The starting design is a nanobody (VHH) of 124 residues, modelled against a baseplate assembly protein from Pseudomonadota. It lies across a helix of the target and reaches a neighboring strand with its CDR3 loop. All structures and binding effects described here come from computation, and none has been measured.

Target sequence: MTGLNPDTGRAIDPRSDEYVILSATDVLTTPIGSRVMLRAYGSHLSDLVDQPNTPITRQRLYGATALALLLWHRASRLKSVRLVGEGSSAELQLDLVRTDLPRPRALSMSLPLRAVATRH

Starting nanobody sequence: QVQLVESGGGLVQPGGSLRLSCAASGFTLSIIIFAWFRQAPGKEREGVSWLSTSDGSTTYVDSVKDRFTISRHNANNTVYLQMNMLKPEDTAIYYCAAAQITRRGGTIYVNDYWGQGTQVTVSS

Computed backbone of the complex, before any changes:
């Protein structure tokens, strides 16, 4: 048991789905350059969420999500991503496969785009 | 059958240079990202440099910035990593990786592919 849930302060099992979701969220919501000792860590999502919702911007969101998880989230692989909702309710829906287990296991999560903007 | 094949590794003295190549074959759909990773003995694999194919942008981790250059030959899906001013700390197995997308309805599916790696050793 090595991590704490930032909302509750409770210890989180590092093998749990909750831990994997929290670590993936941290990768995606951390702006690149914001970590003093690891400036390449994070994603470009914060730069993209203020832009108009166009096919080009959506493609960039998907690419930025795939890149950040490929680089920094070793516990999973991204299988699919889709943007759902509009305006303040927009969110990325992600299907992951956990690769840190003896058998690969599916795991779904959602990331509201407003959560990326507030970490800006 | 998607394959990534790395080449160009070897033994080199500190301060020397190597050029790694990654030949990508068997792709029928667009690759969106090429990346180089490395894994030193006893350490976790880490990203080194990556290239977005949508706009050609390149990124480097701080430890290799200004020494390494990623580039792509557009005609044949070959990606290069030019490594200059090599240090003993750069000793590792270097892996090429690529992410490919497919669109099915409104959902984007992502597949990642990895090469088997090429050894780079920097020692005097």
């Amino acid at each position: 048991m090595t991590g704490l849930n930032p909302d509750t302060g409770r210890a989180i099992d590092p093998r749990s789905d909750e831990y994997v979701i929290l670590s993936a969220t941290d990768v995606l919501t951390t702006p690149i350059g914001s970590r003093v000792m690891l400036r390449a860590y994070g994603s470009h999502l914060s730069d993209l969420v203020d832009q108009p919702n166009t096919p080009i911007t959506r493609q960039r969101l998907y690419g930025a999500t795939a890149l950040a998880l490929l680089l920094w989230h070793r516990a999973s692989r991204l299988k699919s991503v889709r943007l759902v909702g509009e305006g303040s309710s927009a969110e990325l829906q992600l299907d992951l496969v956990r690769t840190d287990l003896p058998r690969p296991r599916a795991l779904s999560m959602s990331l509201p785009l407003r959560a990326v903007a507030t970490r800006h | 059958q998607v394959q990534l094949v790395e080449s160009g590794g070897g033994l080199v003295q500190p301060g020397g240079s190597l050029r790694l190549s990654c030949a990508a074959s068997g792709f029928t759909l667009s690759i969106i990202i090429f990346a180089w990773f490395r894994q030193a003995p006893g350490k976790e694999r880490e990203g080194v440099s990556w290239l977005s194919t949508s706009d050609g942008s390149t990124t480097y981790v701080d430890s290799v910035k200004d020494r390494f250059t990623i580039s792509r030959h557009n005609a044949n899906n070959t990606v290069y990593l030019q490594m200059n001013m090599l240090k003993p700390e750069d000793t590792a197995i270097y892996y090429c990786a690529a992410a490919q997308i497919t669109r099915r309805g409104g959902t984007i599916y992502v597949n990642d592919y990895w090469g088997q790696g090429t050894q780079v050793t920097v020692s005097s």

Residues are numbered sequentially along each chain, not by an antibody scheme. The binder's Ile33, Phe37, Trp50 and Trp114 cover a hydrophobic patch formed by Leu67, Leu70 and Leu71 of the target helix. In CDR3, Ile108 and Val110 make backbone hydrogen bonds with the target strand at Val81 and Lys79. The binder's Glu44, Asp62 and Asp112 form salt bridges with the target's Arg74, Arg39 and Arg77, respectively. Each step mutates the working design, meaning the best design so far.

Step 1. What does Ile101Phe, in the binder's CDR3, do?

Result: The mutation is computed to be favorable and enters the working design. Ile101 has no steady contact with the target, whereas Phe101 lies against Gln59, Tyr62, Gly63 and Ala66 of the target helix. Glycine leaves a shallow hollow on a helix surface, which a flat ring probably fills well. The binder's Val110 loses its contact with Ala66, apparently an affordable cost.

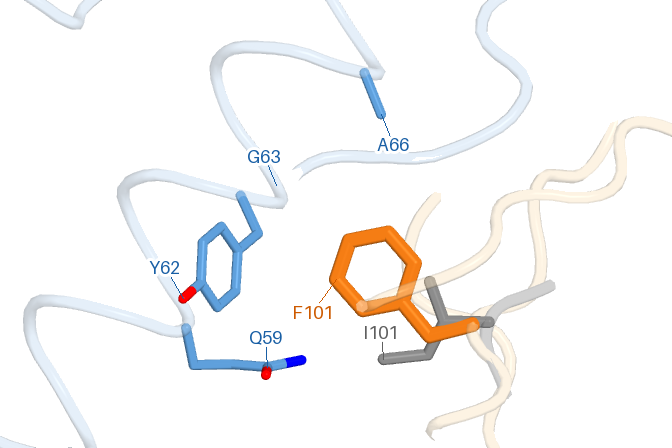
Ile101Phe beside the target's Gln59, Tyr62, Gly63 and Ala66, with the old side chain gray, the new one orange and target residues blue. In every panel, a dashed line is a polar contact in that particular model; some don't hold up in repeat predictions, and the text doesn't count them.

Step 2. What happens when Phe101Tyr and Tyr109Ser are made together in CDR3?

Result: The pair is computed to be strongly unfavorable and is dropped. One mutation adds a hydroxyl to the ring facing the target helix, and the other removes the ring resting on the target's Ser80. The variant cannot be placed reliably on the target, so its contacts are unknown, and this step cannot divide the blame.

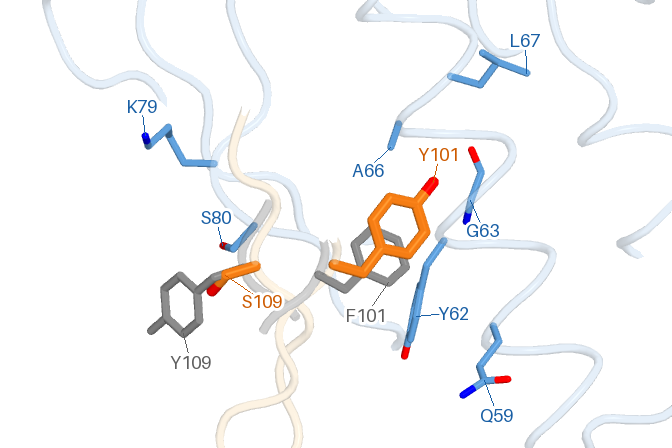
Phe101Tyr and Tyr109Ser, with target residues including Tyr62, Gly63, Lys79 and Ser80.

Step 3. How does Val110Ile, in CDR3, fare?

Result: It is computed to be about neutral, so valine stays. Both side chains touch the target's Leu78, and the backbone hydrogen bond to Lys79 persists. Isoleucine also reaches the target's Ser80, with no evident benefit. Both residues are branched, hydrophobic and suited to strands, which may explain their similar performance.

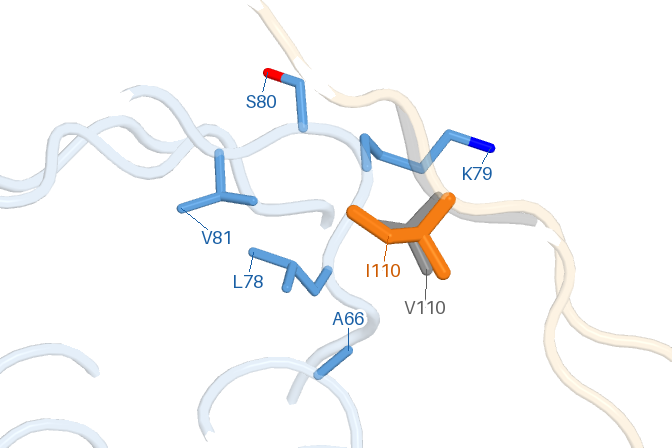
Val110Ile near the target's Ala66, Leu78, Lys79, Ser80 and Val81.

Step 4. What follows from combining Trp50Phe in CDR2 with Thr107Gln in CDR3?

Result: The combination is computed to be strongly unfavorable, and neither mutation is kept. In the working design, Trp50 spans the target's Ala40, Leu67 and Leu71, while Thr107 hydrogen-bonds to its Arg82. A smaller ring might cover less of the patch, and a longer polar side chain might miss the bond. With no dependable model of the variant complex, both ideas remain conjecture.

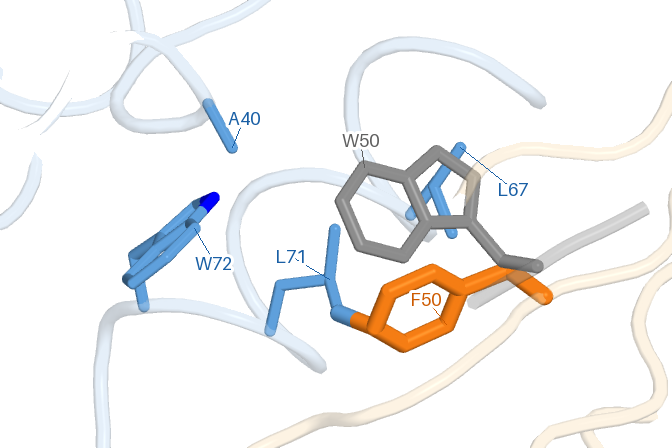
Trp50Phe with the target's Ala40, Leu67, Leu71 and Trp72.

Step 5. What is the effect of the neighboring CDR3 mutations Tyr109Phe and Val110Ala?

Result: Together they are computed to be strongly unfavorable, and the working design stands. The original side chains rest on the target's Ser80 and Leu78, respectively, but the variant's placement is uncertain. Alanine offers less hydrophobic surface and favors strands less than valine does, which could loosen the pairing with the target. The lost tyrosine hydroxyl may also matter.

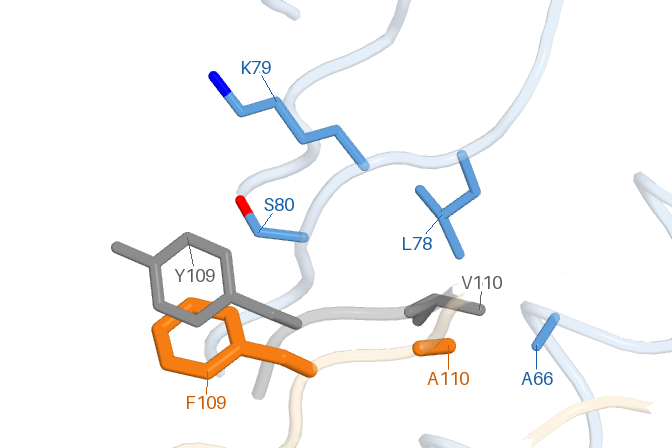
Tyr109Phe and Val110Ala, with the variant laid onto the earlier design's pose, near the target's Ala66, Leu78, Lys79 and Ser80.

Step 6. How does the design respond to Trp50Asn in CDR2?

Result: This change is computed to be unfavorable, so tryptophan remains. Asn50 still touches the target's Leu67 but no longer reaches Ala40 or Leu71. A small polar amide is probably a poor cover for these nonpolar groups. Elsewhere, the binder's Ile33 meets the target's Gly63 and the binder's Asp55 forms a salt bridge with the target's Arg60, but these gains do not compensate.

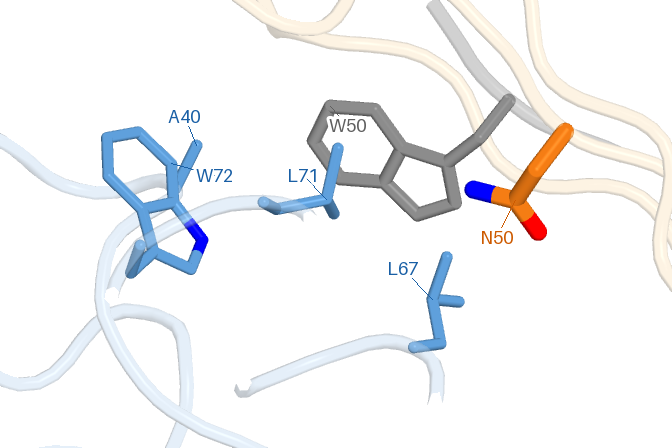
Trp50Asn with the target's Ala40, Leu67, Leu71 and Trp72.

Step 7. What does Phe101Tyr do on its own?

Result: It is computed to be unfavorable and is set aside. Phenylalanine's contacts with the target's Gln59, Tyr62, Gly63 and Ala66 disappear, and tyrosine finds no stable replacement. The site may lack room or a hydrogen-bond partner for the hydroxyl. The setback is smaller than in step 2, suggesting that Tyr109Ser adds to the damage there.

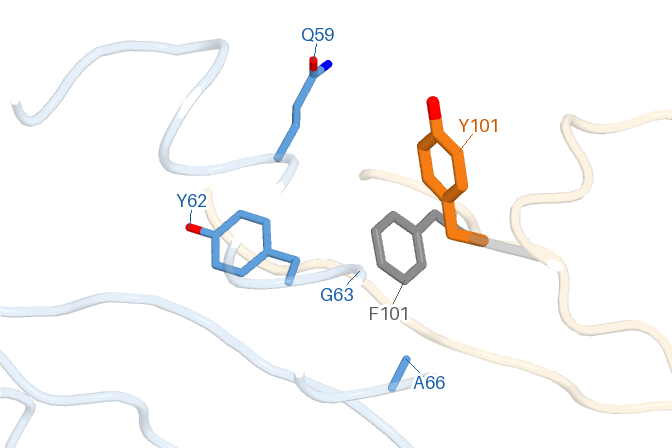
Phe101Tyr beside the target's Gln59, Tyr62, Gly63 and Ala66.

Step 8. What comes of Asp55Leu in CDR2?

Result: The mutation is computed to be strongly favorable and joins Phe101 in the working design. Asp55 only grazes the target's Arg60, while Leu55 settles against His44, Arg60 and Ala64. An acid seems the natural partner for arginine, but arginine also has a hydrocarbon stem. That stem, the histidine ring and the alanine methyl probably form a surface that leucine can bury without the cost of stripping water from a charge.

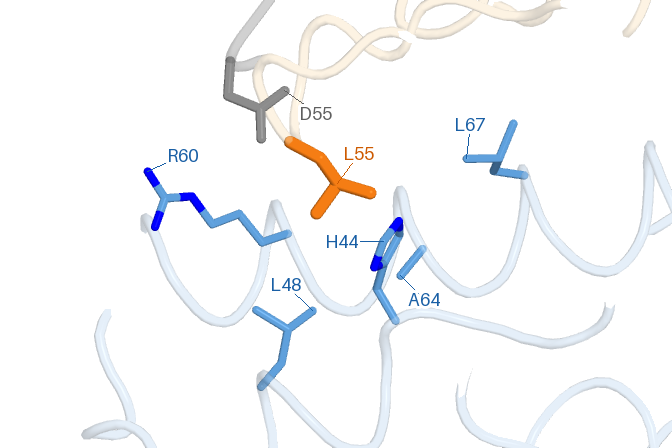
Asp55Leu, with the old binder laid onto the new pose, among the target's His44, Leu48, Arg60, Ala64 and Leu67.

Step 9. How do Gly106Gln and Asp112Ile, both in CDR3, fare together?

Result: The pair is computed to be favorable, and both are carried forward. Gln106 brushes the target's Tyr62 and Arg82, as glycine does, and adds a faint contact with Val81. Binder position 112 shifts from the target's Arg77 to Leu70, bringing isoleucine onto the hydrophobic patch. That packing is a plausible source of the gain, but neither mutation is tested alone.

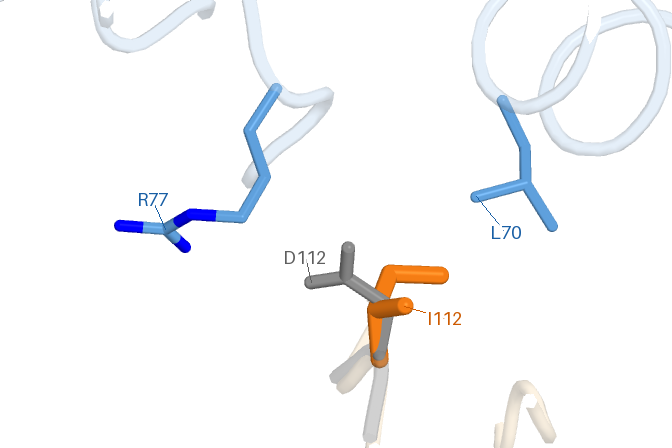
Asp112Ile with the target's Leu70 and Arg77.

Step 10. What does Leu29Ser do in CDR1?

Result: Its computed effect is roughly neutral, and it is not adopted. Neither leucine nor serine holds a contact with the target, which probably explains why a marked change in size and polarity matters so little.

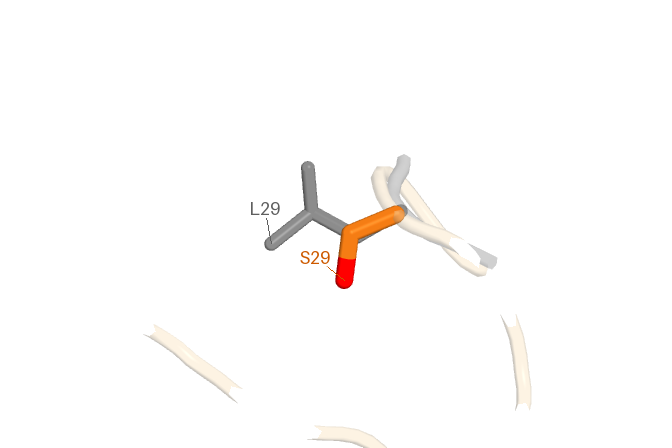
Leu29Ser, with no target residue close enough to be drawn.

Step 11. What happens with Ile33Thr in CDR1 plus Leu55Asp in CDR2?

Result: This variant is computed to be strongly unfavorable and is discarded. Ile33 touches the target's Ala66 and Leu67, but threonine keeps only Leu67. Asp55 retains the target's Arg60 while giving up His44 and Ala64. Both mutations put polar groups where hydrophobic ones pack, so either could contribute.

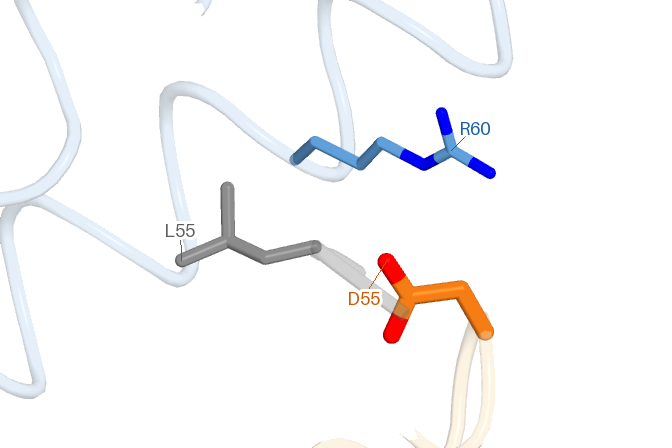
Leu55Asp beside the target's Arg60, with the old binder laid onto the new pose.

Step 12. What if Leu55Asp is paired with Val110Ile?

Result: The pairing is computed to be strongly unfavorable, leaving the working design unchanged. Ile110 keeps valine's contacts and adds the target's Ala66 and Ser80, but Asp55 makes only a glancing contact with Arg60. The binder's framework also loses contacts: Glu44 packing and the Arg45 backbone hydrogen bond with the target's Arg74, and Trp114 packing with its Leu70. Since Val110Ile is neutral in step 3, suspicion falls on the aspartate.

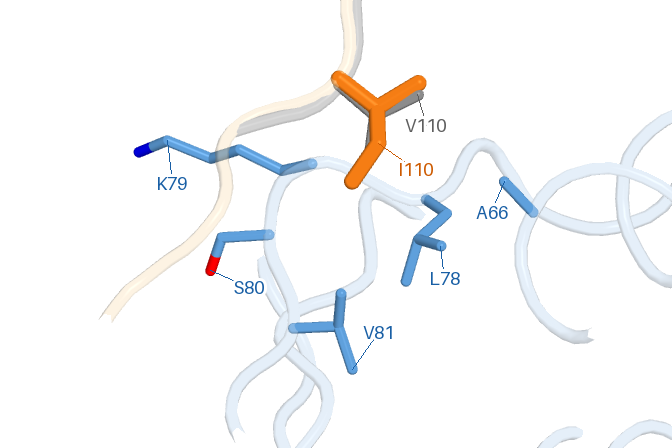
Val110Ile alongside the target's Ala66, Leu78, Lys79, Ser80 and Val81.

Step 13. What does Leu55Asp do alone?

Result: The reversal is computed to be strongly unfavorable, so leucine stays. Packing against the target's His44, Arg60 and Ala64 shrinks to a light touch on Arg60. This mirrors step 8 and shows that the mutation is enough to cause a large setback like those in steps 11 and 12. The separate effect of Ile33Thr remains unknown.

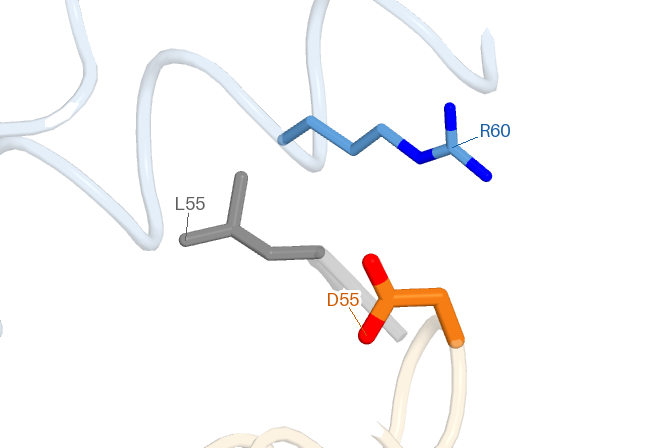
Leu55Asp and the target's Arg60, with the old binder laid onto the new pose.

Step 14. How does Ile33Ser, in CDR1, affect the design?

Result: It is computed to be strongly unfavorable and is rejected. Isoleucine sits against the target's Ala66 and Leu67, whereas serine merely skims Gly63 and Leu67. The binder's Leu55 and Glu44 also lose their packing with the target's Ala64 and Arg74, respectively. New contacts from the binder's Trp50 to the target's Trp72, and from the binder's Ser54 to the target's Arg60, do not make up the difference. Isoleucine's nonpolar bulk may help seat the surrounding interface on the helix.

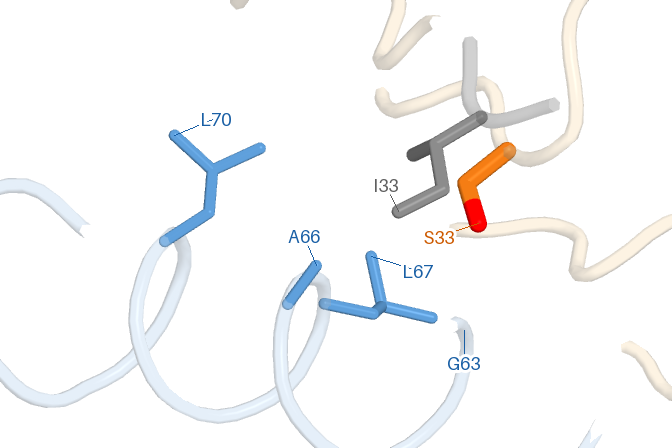
Ile33Ser facing the target's Gly63, Ala66, Leu67 and Leu70.

Step 15. What is the effect of Ser30Gly in CDR1?

Result: The change is computed to be about neutral, and serine is retained. Neither residue engages the target steadily, and any flexibility that glycine adds seems to matter little.

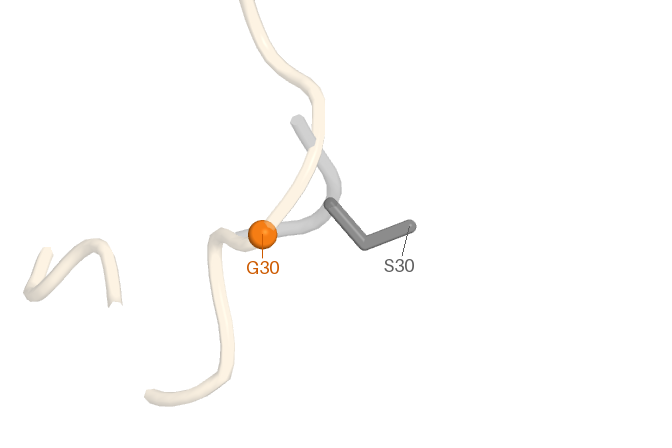
Ser30Gly, with no target residue near enough to be shown.

Step 16. How does Trp50Leu fare in CDR2?

Result: The mutation is computed to be strongly unfavorable, and Trp50 is kept. Leucine still meets the target's Leu67 and Leu71 but misses Ala40. The binder's Phe37, Glu44 and Trp114 also lose their packing with the target's Leu71, Arg74 and Leu70, respectively. Hydrophobicity alone therefore seems insufficient, and tryptophan's breadth probably matters. The framework losses may explain why leucine costs more here than asparagine does in step 6, although the working designs differ.

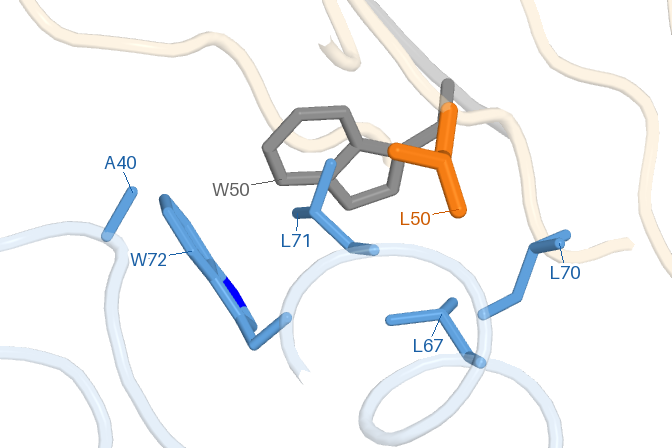
Trp50Leu with the target's Ala40, Leu67, Leu70, Leu71 and Trp72.

The best design overall is the one from step 9, carrying Asp55Leu, Ile101Phe, Gly106Gln and Asp112Ile. Relative to the start, this set is computed to be strongly favorable, and its interface is predicted with confidence.

Final nanobody sequence: QVQLVESGGGLVQPGGSLRLSCAASGFTLSIIIFAWFRQAPGKEREGVSWLSTSLGSTTYVDSVKDRFTISRHNANNTVYLQMNMLKPEDTAIYYCAAAQFTRRGQTIYVNIYWGQGTQVTVSS

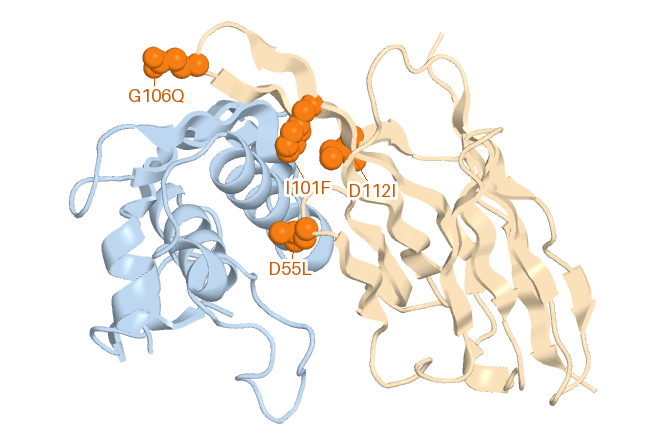
The whole final complex, with the target pale blue, the binder pale orange and the side chains that differ from the start as orange spheres.

The predictions favor a binder that covers the target helix from Gln59 to Leu71 with well-fitted hydrophobic side chains. The clearest preferences are leucine at binder position 55 against the target's His44, Arg60 and Ala64; phenylalanine at 101 over Tyr62, Gly63 and Ala66; isoleucine at 33 against Ala66 and Leu67; and tryptophan at 50 across Ala40, Leu67 and Leu71. The binder's Phe37, Ile112 and Trp114 extend this cover to the target's Leu70, though Ile112 is supported only in company with Gln106.

Binder residues 108 to 110 pair with the target strand, with valine or isoleucine serving at 110 and tyrosine probably worth keeping at 109. Salt bridges from the binder's Glu44 and Asp62 to the target's Arg74 and Arg39 persist, but no step tests them. The predictions argue against aspartate at 55, tyrosine at 101, serine at 33 and smaller side chains at 50, while the mutations at 29 and 30, away from the interface, offer no gain.